# A helical minibinder against a transposase

Target, a transposase or one domain of it: MSKRKQHSPEFKAKVALEALKGEQTVAELAGRFGVHPTMIHTWKRALLEGASGVFERGGRKAPEIDEEQLRELHAKIGELAVANDFLSRKLKPWTGK

Starting binder: SNPERMRRFLRRMAGLADQIQSKVEMIEAAGIDAKELLAYSKRLVADTRRFIRANNAFLAALQ

Computed backbone of the complex, before any changes:
Amino acid sequence: MSKRKQHSPEFKAKVALEALKGEQTVAELAGRFGVHPTMIHTWKRALLEGASGVFERGGRKAPEIDEEQLRELHAKIGELAVANDFLSRKLKPWTGK
Amino acid sequence: SNPERMRRFLRRMAGLADQIQSKVEMIEAAGIDAKELLAYSKRLVADTRRFIRANNAFLAALQ
């Protein structure tokens, strides 16, 4: 994946907060800050989605558990289910069925 | 939320590990010849329980 232009978290926050004030359009802010309007929409959503995290006890965000980690947990459950089924098959003649 | 989803997965893993352990004990008590399956299943239960303990401790420390 090619490297993208990066903006500091502070800059992203500044732009997102300006967008949330509602005093300028995203198009006006894009011109003012020199960024593409789609980035402003992304940063605005990220700020709103992340806002409750600043009020978490301990003063830090919860550790990130991404979708790839959750897929790995599904795979582990599958392994357990298959093992459980094999054991059930071994017991089947013993139970008189 | 992703922490809640992870807690649900860990609970389901614990339930499956408990079921596997119970069936291992039944097979052993019945004298059923399943040496390789039993060895694998015991290792899987031990590894799963260790994994669950580590992740539950991690999630609890964030509260």
């Amino acid at each position: 994946m090619s490297k993208r232009k990066q903006h500091s978290p502070e800059f992203k926050a500044k732009v997102a907060l300006e967008a949330l004030k509602g005093e300028q359009t995203v198009a006006e802010l894009a011109g003012r800050f020199g960024v593409h309007p789609t980035m402003i929409h992304t940063w605005k959503r990220a700020l709103l989605e992340g806002a409750s995290g600043v009020f978490e006890r301990g003063g830090r965000k919860a550790p990130e558990i991404d979708e790839e980690q959750l897929r790995e947990l599904h795979a582990k459950i599958g392994e357990l289910a298959v093992a459980n089924d094999f054991l059930s098959r071994k017991l089947k003649p013993w139970t008189g069925k | 939320s992703n922490p809640e989803r992870m807690r649900r997965f860990l609970r389901r893993m614990a339930g499956l590990a408990d079921q596997i352990q119970s069936k291992v004990e039944m097979i052993e008590a019945a004298g059923i010849d399943a040496k390789e399956l039993l060895a694998y299943s015991k290792r899987l239960v031990a590894d799963t329980r260790r994994f669950i303990r580590a992740n539950n401790a991690f999630l609890a420390a964030l509260q």

All structures here are computed, and every statement about binding rests on a prediction for the interface, not on a measurement.

## Charged and polar positions on both helices

The first candidate carries two binder mutations, R to E at position 12 and F to K at position 58. Computed binding goes up. On helix 1, E12 rests against the target's I77, as the arginine does. On helix 2, F58 only grazes the target's P63, whereas K58 hydrogen-bonds to the backbone of target E64, which binder L62 now also touches. Lysine may suit this loop because it can reach exposed backbone, but neither mutation is tested alone. Both are kept, and this design becomes the reference, the best so far.

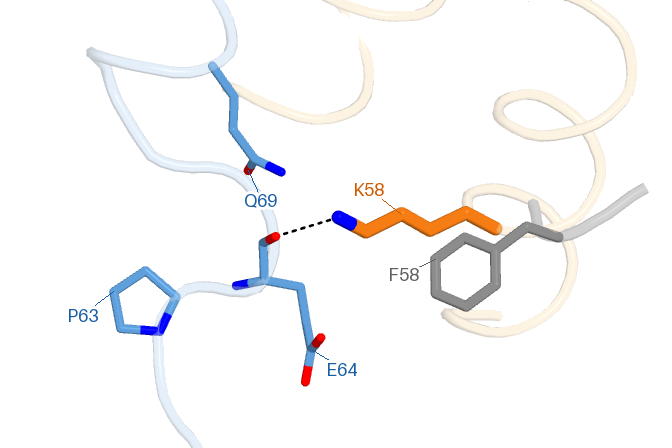
F to K at position 58 near the target's P63, E64 and Q69, with the old side chain gray, the new one orange and target residues blue. These views use one predicted model apiece and draw its polar contacts as dashes; a bond that most other predictions lack is treated as absent in the text.

Q to E at position 21, together with D to S at position 47, comes out behind in the prediction. Neither position holds a steady contact with the target before or after. Binder N2 and P3 lose contacts with the target's I65 and L70, but nothing at the mutated sites explains why. The reference stands.

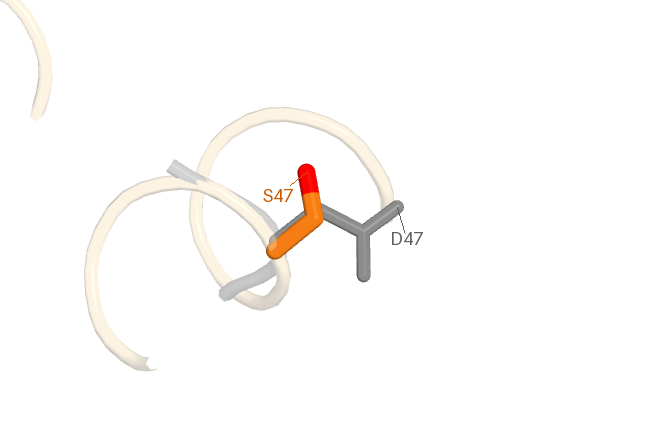
D to S at position 47, with no target residue near enough to draw.

## Helix 1 and the target's I65 to I77

With F to W at position 9, the predicted loss is large. Tryptophan keeps the phenylalanine's contacts with target L70, L73 and I77 and adds H74. However, binder R5 leaves L70, and the hydrogen bond to target N84 passes from binder Q19 to the backbone of L16. The bulkier ring probably shifts the helix out of its fit.

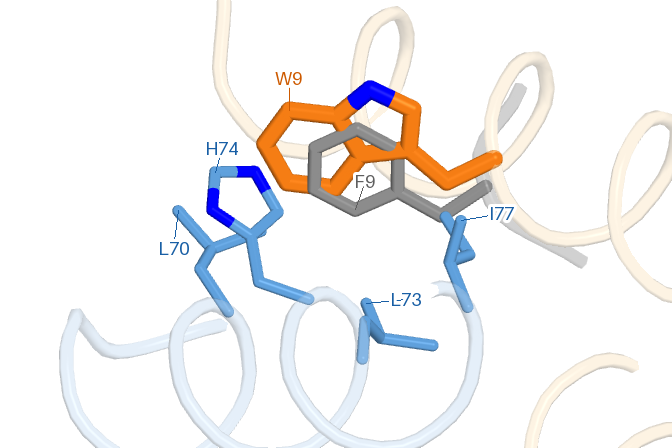
F to W at position 9 among the target's L70, L73, H74 and I77.

M to N at position 6 is expected to reduce affinity. Methionine lies against the target's I65 and L73, while the shorter, polar asparagine only brushes Q69 and L73. Binder N2 also lets go of I65 and L70, suggesting that a nonpolar side chain here steadies the start of the helix.

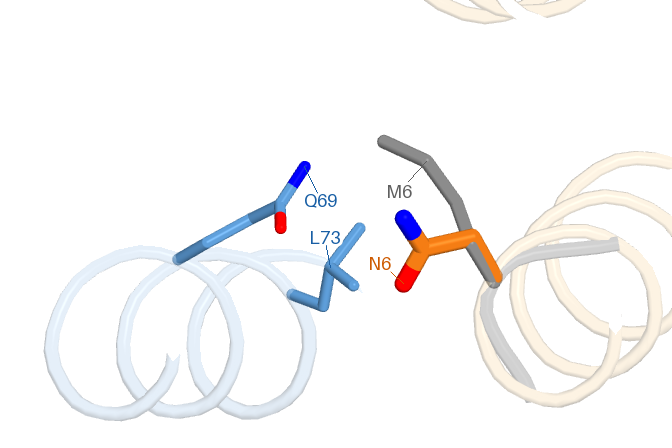
M to N at position 6 near the target's Q69 and L73, with the old binder overlaid on the new pose.

The next candidate pairs N to F at position 2 with Q to T at position 19, and computed binding goes down sharply. In the reference, N2 hydrogen-bonds to the backbone of target I65 and touches I65 and L70, while Q19 hydrogen-bonds to target N84. Phenylalanine cannot make such a bond, and threonine has less reach than glutamine. The candidate cannot be placed reliably on the target, so its contacts are unknown and the blame cannot be divided.

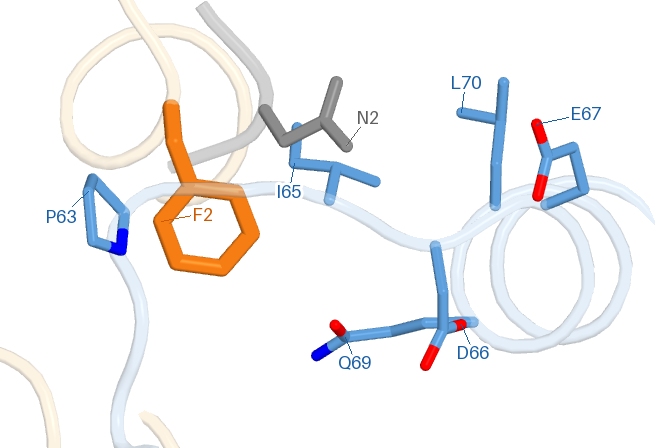
N to F at position 2 near the target's I65, E67 and L70.

L to A at position 10 falls far behind in the prediction. Leucine touches target L73, and alanine makes no lasting contact. Binder N2, P3 and F51 also lose contacts, with target L70, I65 and K76 respectively. Since both helices are affected, the leucine may support the binder's own packing as well as the interface.

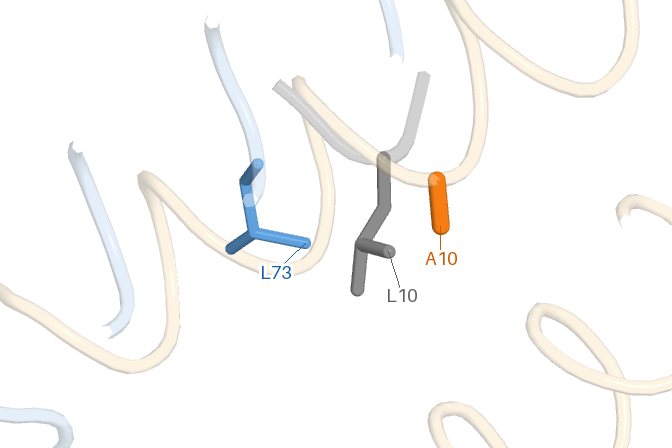
L to A at position 10 beside the target's L73.

## The loop between the helices

A to Y at position 34 leaves computed binding about level. Tyrosine lies against the target's K90, which alanine scarcely reaches. Binder L16 and K23 gain contacts with target A81 and S88, but V24, I27 and S41 draw away from target L87. The changes appear to cancel, and the reference keeps its alanine.

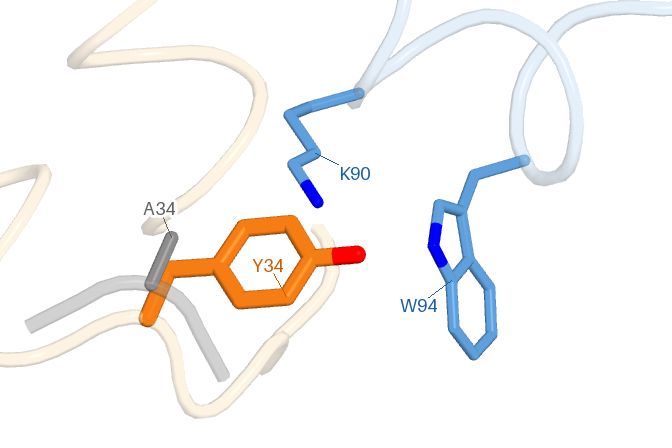
A to Y at position 34 near the target's K90 and W94.

## Around the target's L70

F to N at position 9 brings a large predicted loss. Asparagine still reaches target L73 and I77 but not L70, and binder L62 slips off target E64. A small amide is probably a poor cover for this nonpolar patch.

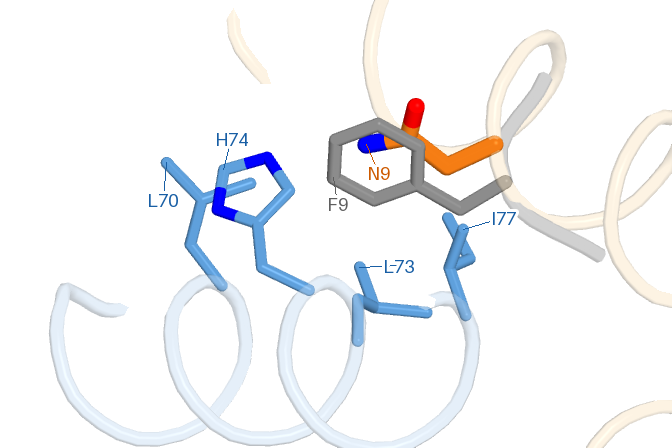
F to N at position 9, facing the target's L70, L73, H74 and I77.

When R changes to H at position 5, computed binding goes down. Arginine forms a salt bridge with target E67 and lies along L70. Histidine does neither and merely skims target I65, while binder N2 and P3 lose their packing against the target. The short, polar ring seems unable to hold this end of the helix in place.

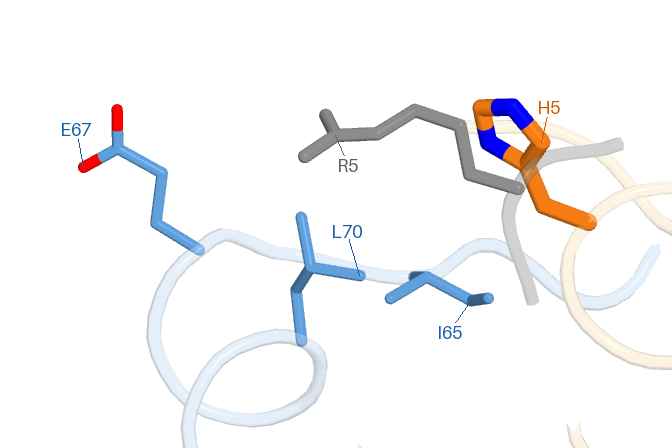
R to H at position 5 near the target's I65, E67 and L70.

## Between the target's L73 and L80

F to E at position 51 comes out ahead in the prediction. Phenylalanine rests on target L73 and K76, whereas glutamate forms a salt bridge with K76. Binder M13 now reaches L73, so that leucine retains a nonpolar partner. Pairing with the lysine's charge plausibly serves better than leaning on its carbon chain. E51 joins E12 and K58 in the new reference.

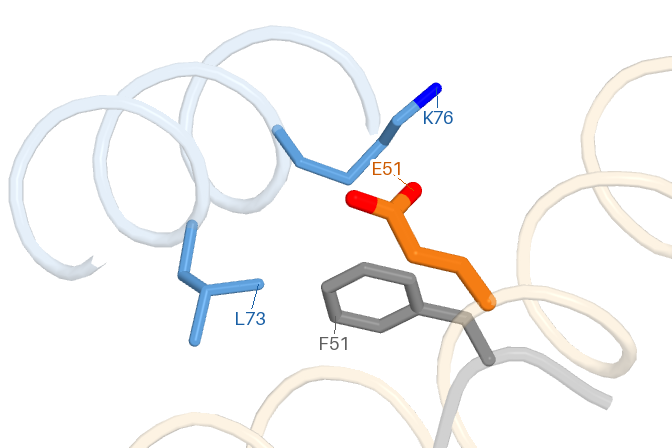
F to E at position 51 beside the target's L73 and K76.

Combining F to L at position 9 with M to A at position 13 makes little predicted difference. Leucine covers target L70, L73 and I77, as phenylalanine does, and adds H74, so position 9 need not be aromatic. Methionine spans target L73, K76, I77 and L80, while alanine only grazes I77 and L80. The leucine, or a new contact between binder L59 and target I65, may offset that loss. Neither mutation is kept.

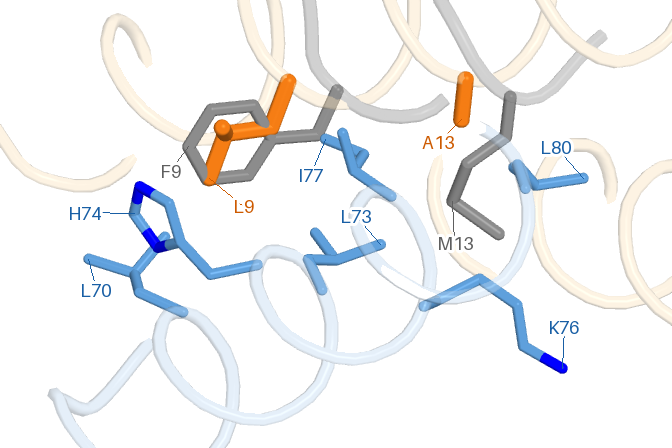
F to L at position 9 and M to A at position 13 along the target's L70, L73, H74, K76, I77 and L80.

## Positions along the length of helix 1

L to M at position 10 with I to Q at position 27 gives a predicted loss. Methionine preserves the contact with target L73. Glutamine still touches target L91 but trades isoleucine's packing on L87 for a hydrogen bond to its backbone. Binder V24 also leaves L87, and A34 and M13 part from target K90 and K76. Poorer nonpolar cover of L87 is a plausible cause, although the methionine may share responsibility.

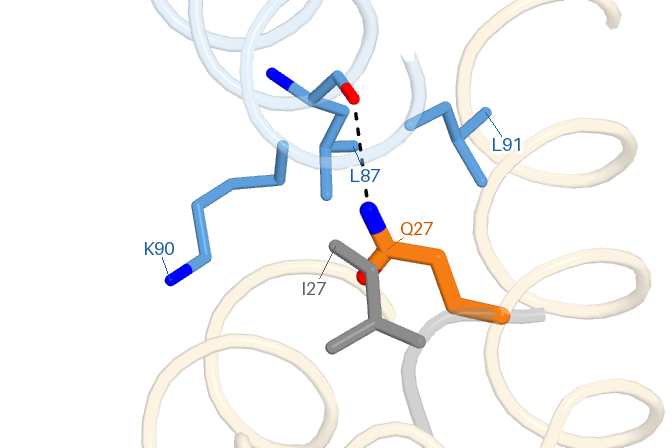
I to Q at position 27 near the target's L87, K90 and L91.

After R to I at position 5, computed binding holds roughly steady. Isoleucine gives up the salt bridge with target E67 but stays on L70, and binder F9 gains target H74. Since histidine loses both of arginine's contacts and falls behind, packing on L70 appears to matter more than the charge pair. The reference retains R5.

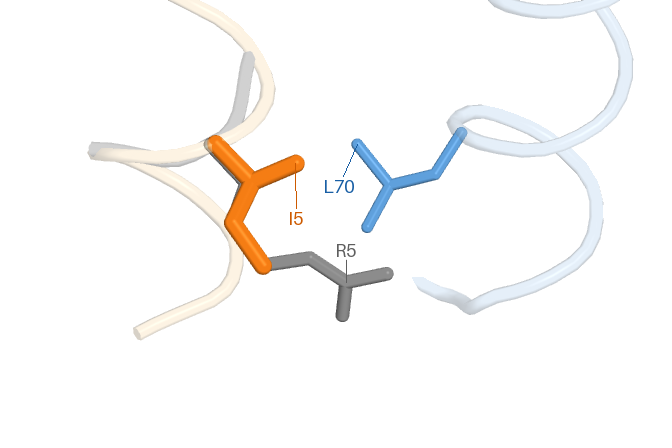
R to I at position 5 beside the target's L70, with the old binder overlaid on the new pose.

M to V at position 13 is expected to reduce affinity greatly. Valine keeps target K76, I77 and L80 but misses L73. Lost contact alone is an incomplete explanation, because alanine touches less and is tolerated alongside L9. Valine's branch close to the backbone may fit the helix poorly, or the smaller residue may need that accompanying change at position 9.

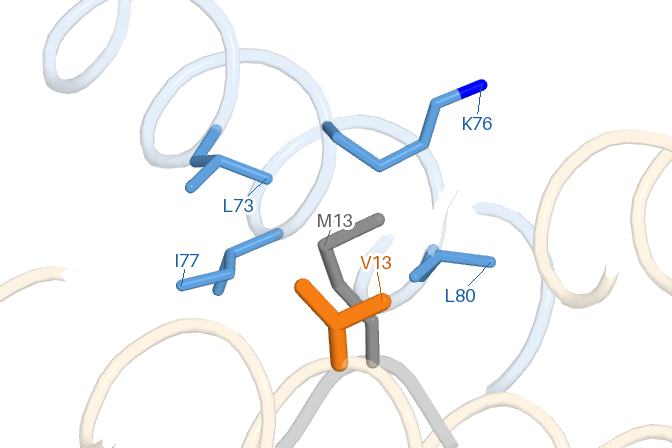
M to V at position 13 among the target's L73, K76, I77 and L80.

## Helix 2 and the target's P63 to K76

L to I at position 62 comes out about even in the prediction. Both side chains touch target I65, and isoleucine adds E64. The binder's tip seems indifferent to this change of shape, and L62 stays.

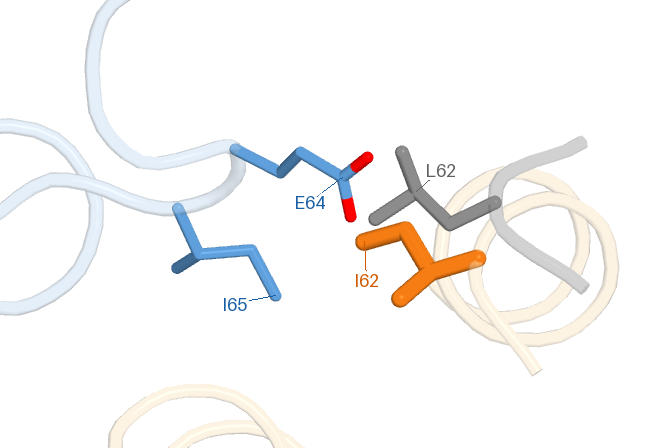
L to I at position 62 near the target's E64 and I65.

E to R at position 51, made with L to F at position 62, yields no clear predicted change. Arginine lies against target K76, replacing a salt bridge with neighboring like charges, but binder D47 takes over the pairing with that lysine. Phenylalanine keeps target I65 and adds P63, while binder I32 loses target W94. The substitute salt bridge may explain why the charge reversal is tolerated, though F62 could also compensate. The reference is unchanged.

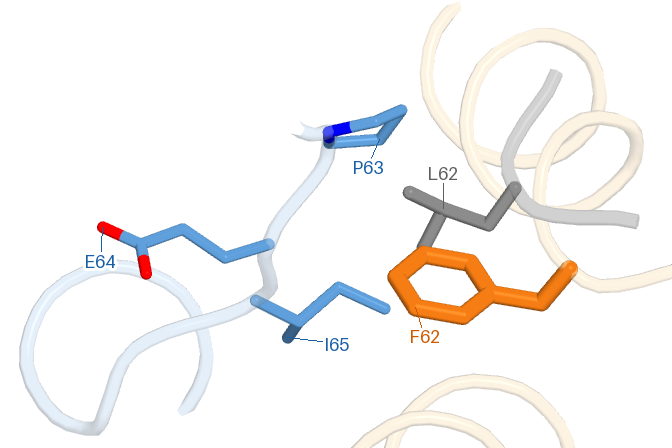
L to F at position 62 near the target's P63, E64 and I65, with the old binder overlaid on the new pose.

## Beside the target's N84

Q to K at position 19 leaves predicted affinity much the same. Glutamine hydrogen-bonds to target N84, which lysine hardly touches. That bond therefore looks dispensable, perhaps because binder K23 also engages N84 in the reference. Q19 remains.

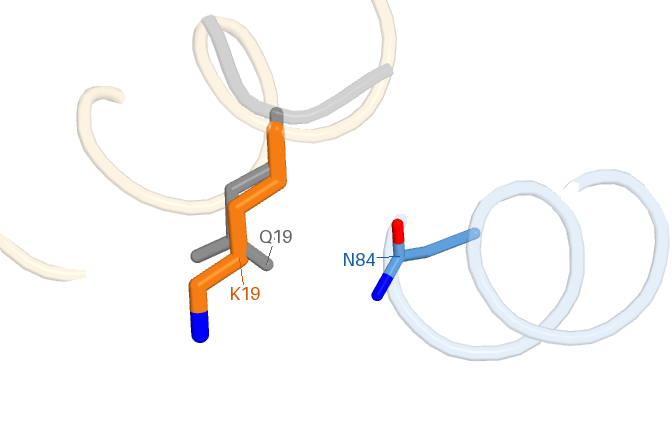
Q to K at position 19 beside the target's N84.

## What the target asks of a binder

The best design carries R to E at position 12, F to E at position 51 and F to K at position 58. It comes out far ahead of the start in the prediction, with a confidently modelled interface.

Final binder: SNPERMRRFLREMAGLADQIQSKVEMIEAAGIDAKELLAYSKRLVADTRREIRANNAKLAALQ

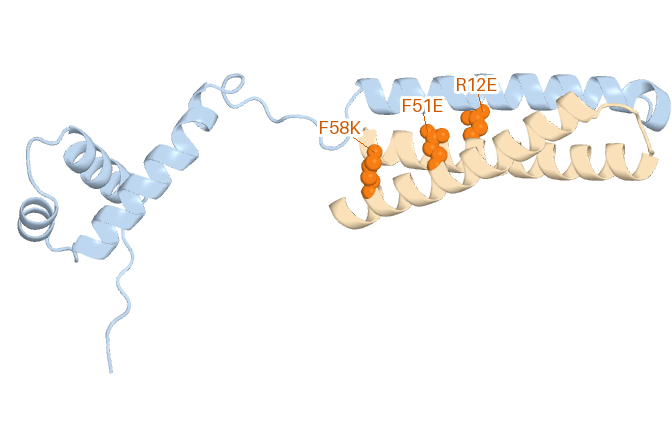
The final complex, with the target pale blue, the binder pale orange and the side chains that differ from the start as orange spheres.

The predictions favor continuous nonpolar cover of the target's I65, L70, L73, I77, L80, L87 and L91. Binder M6, F9, L10 and M13 serve the first part of this stripe, and position 5 does well with a side chain that packs on L70, whether arginine or isoleucine. Position 9 suits phenylalanine, or leucine in the company of A13. Binder L16, I20, V24, I27, L37 and L44 continue the cover, although of these only I27 is varied, and never alone.

Along the edges, the predictions favor an acidic partner for target K76, supplied by binder E51, and the combination of E12 and K58. Binder N2 holds the target's backbone at I65, though its separate contribution is unknown. Binder positions 19, 34 and 62 each tolerate some change.

The predictions argue against asparagine at binder position 6 or 9, tryptophan at 9, alanine at 10, valine at 13 and histidine at 5. An added contact is no assurance of a predicted gain, especially when neighboring residues lose their hold.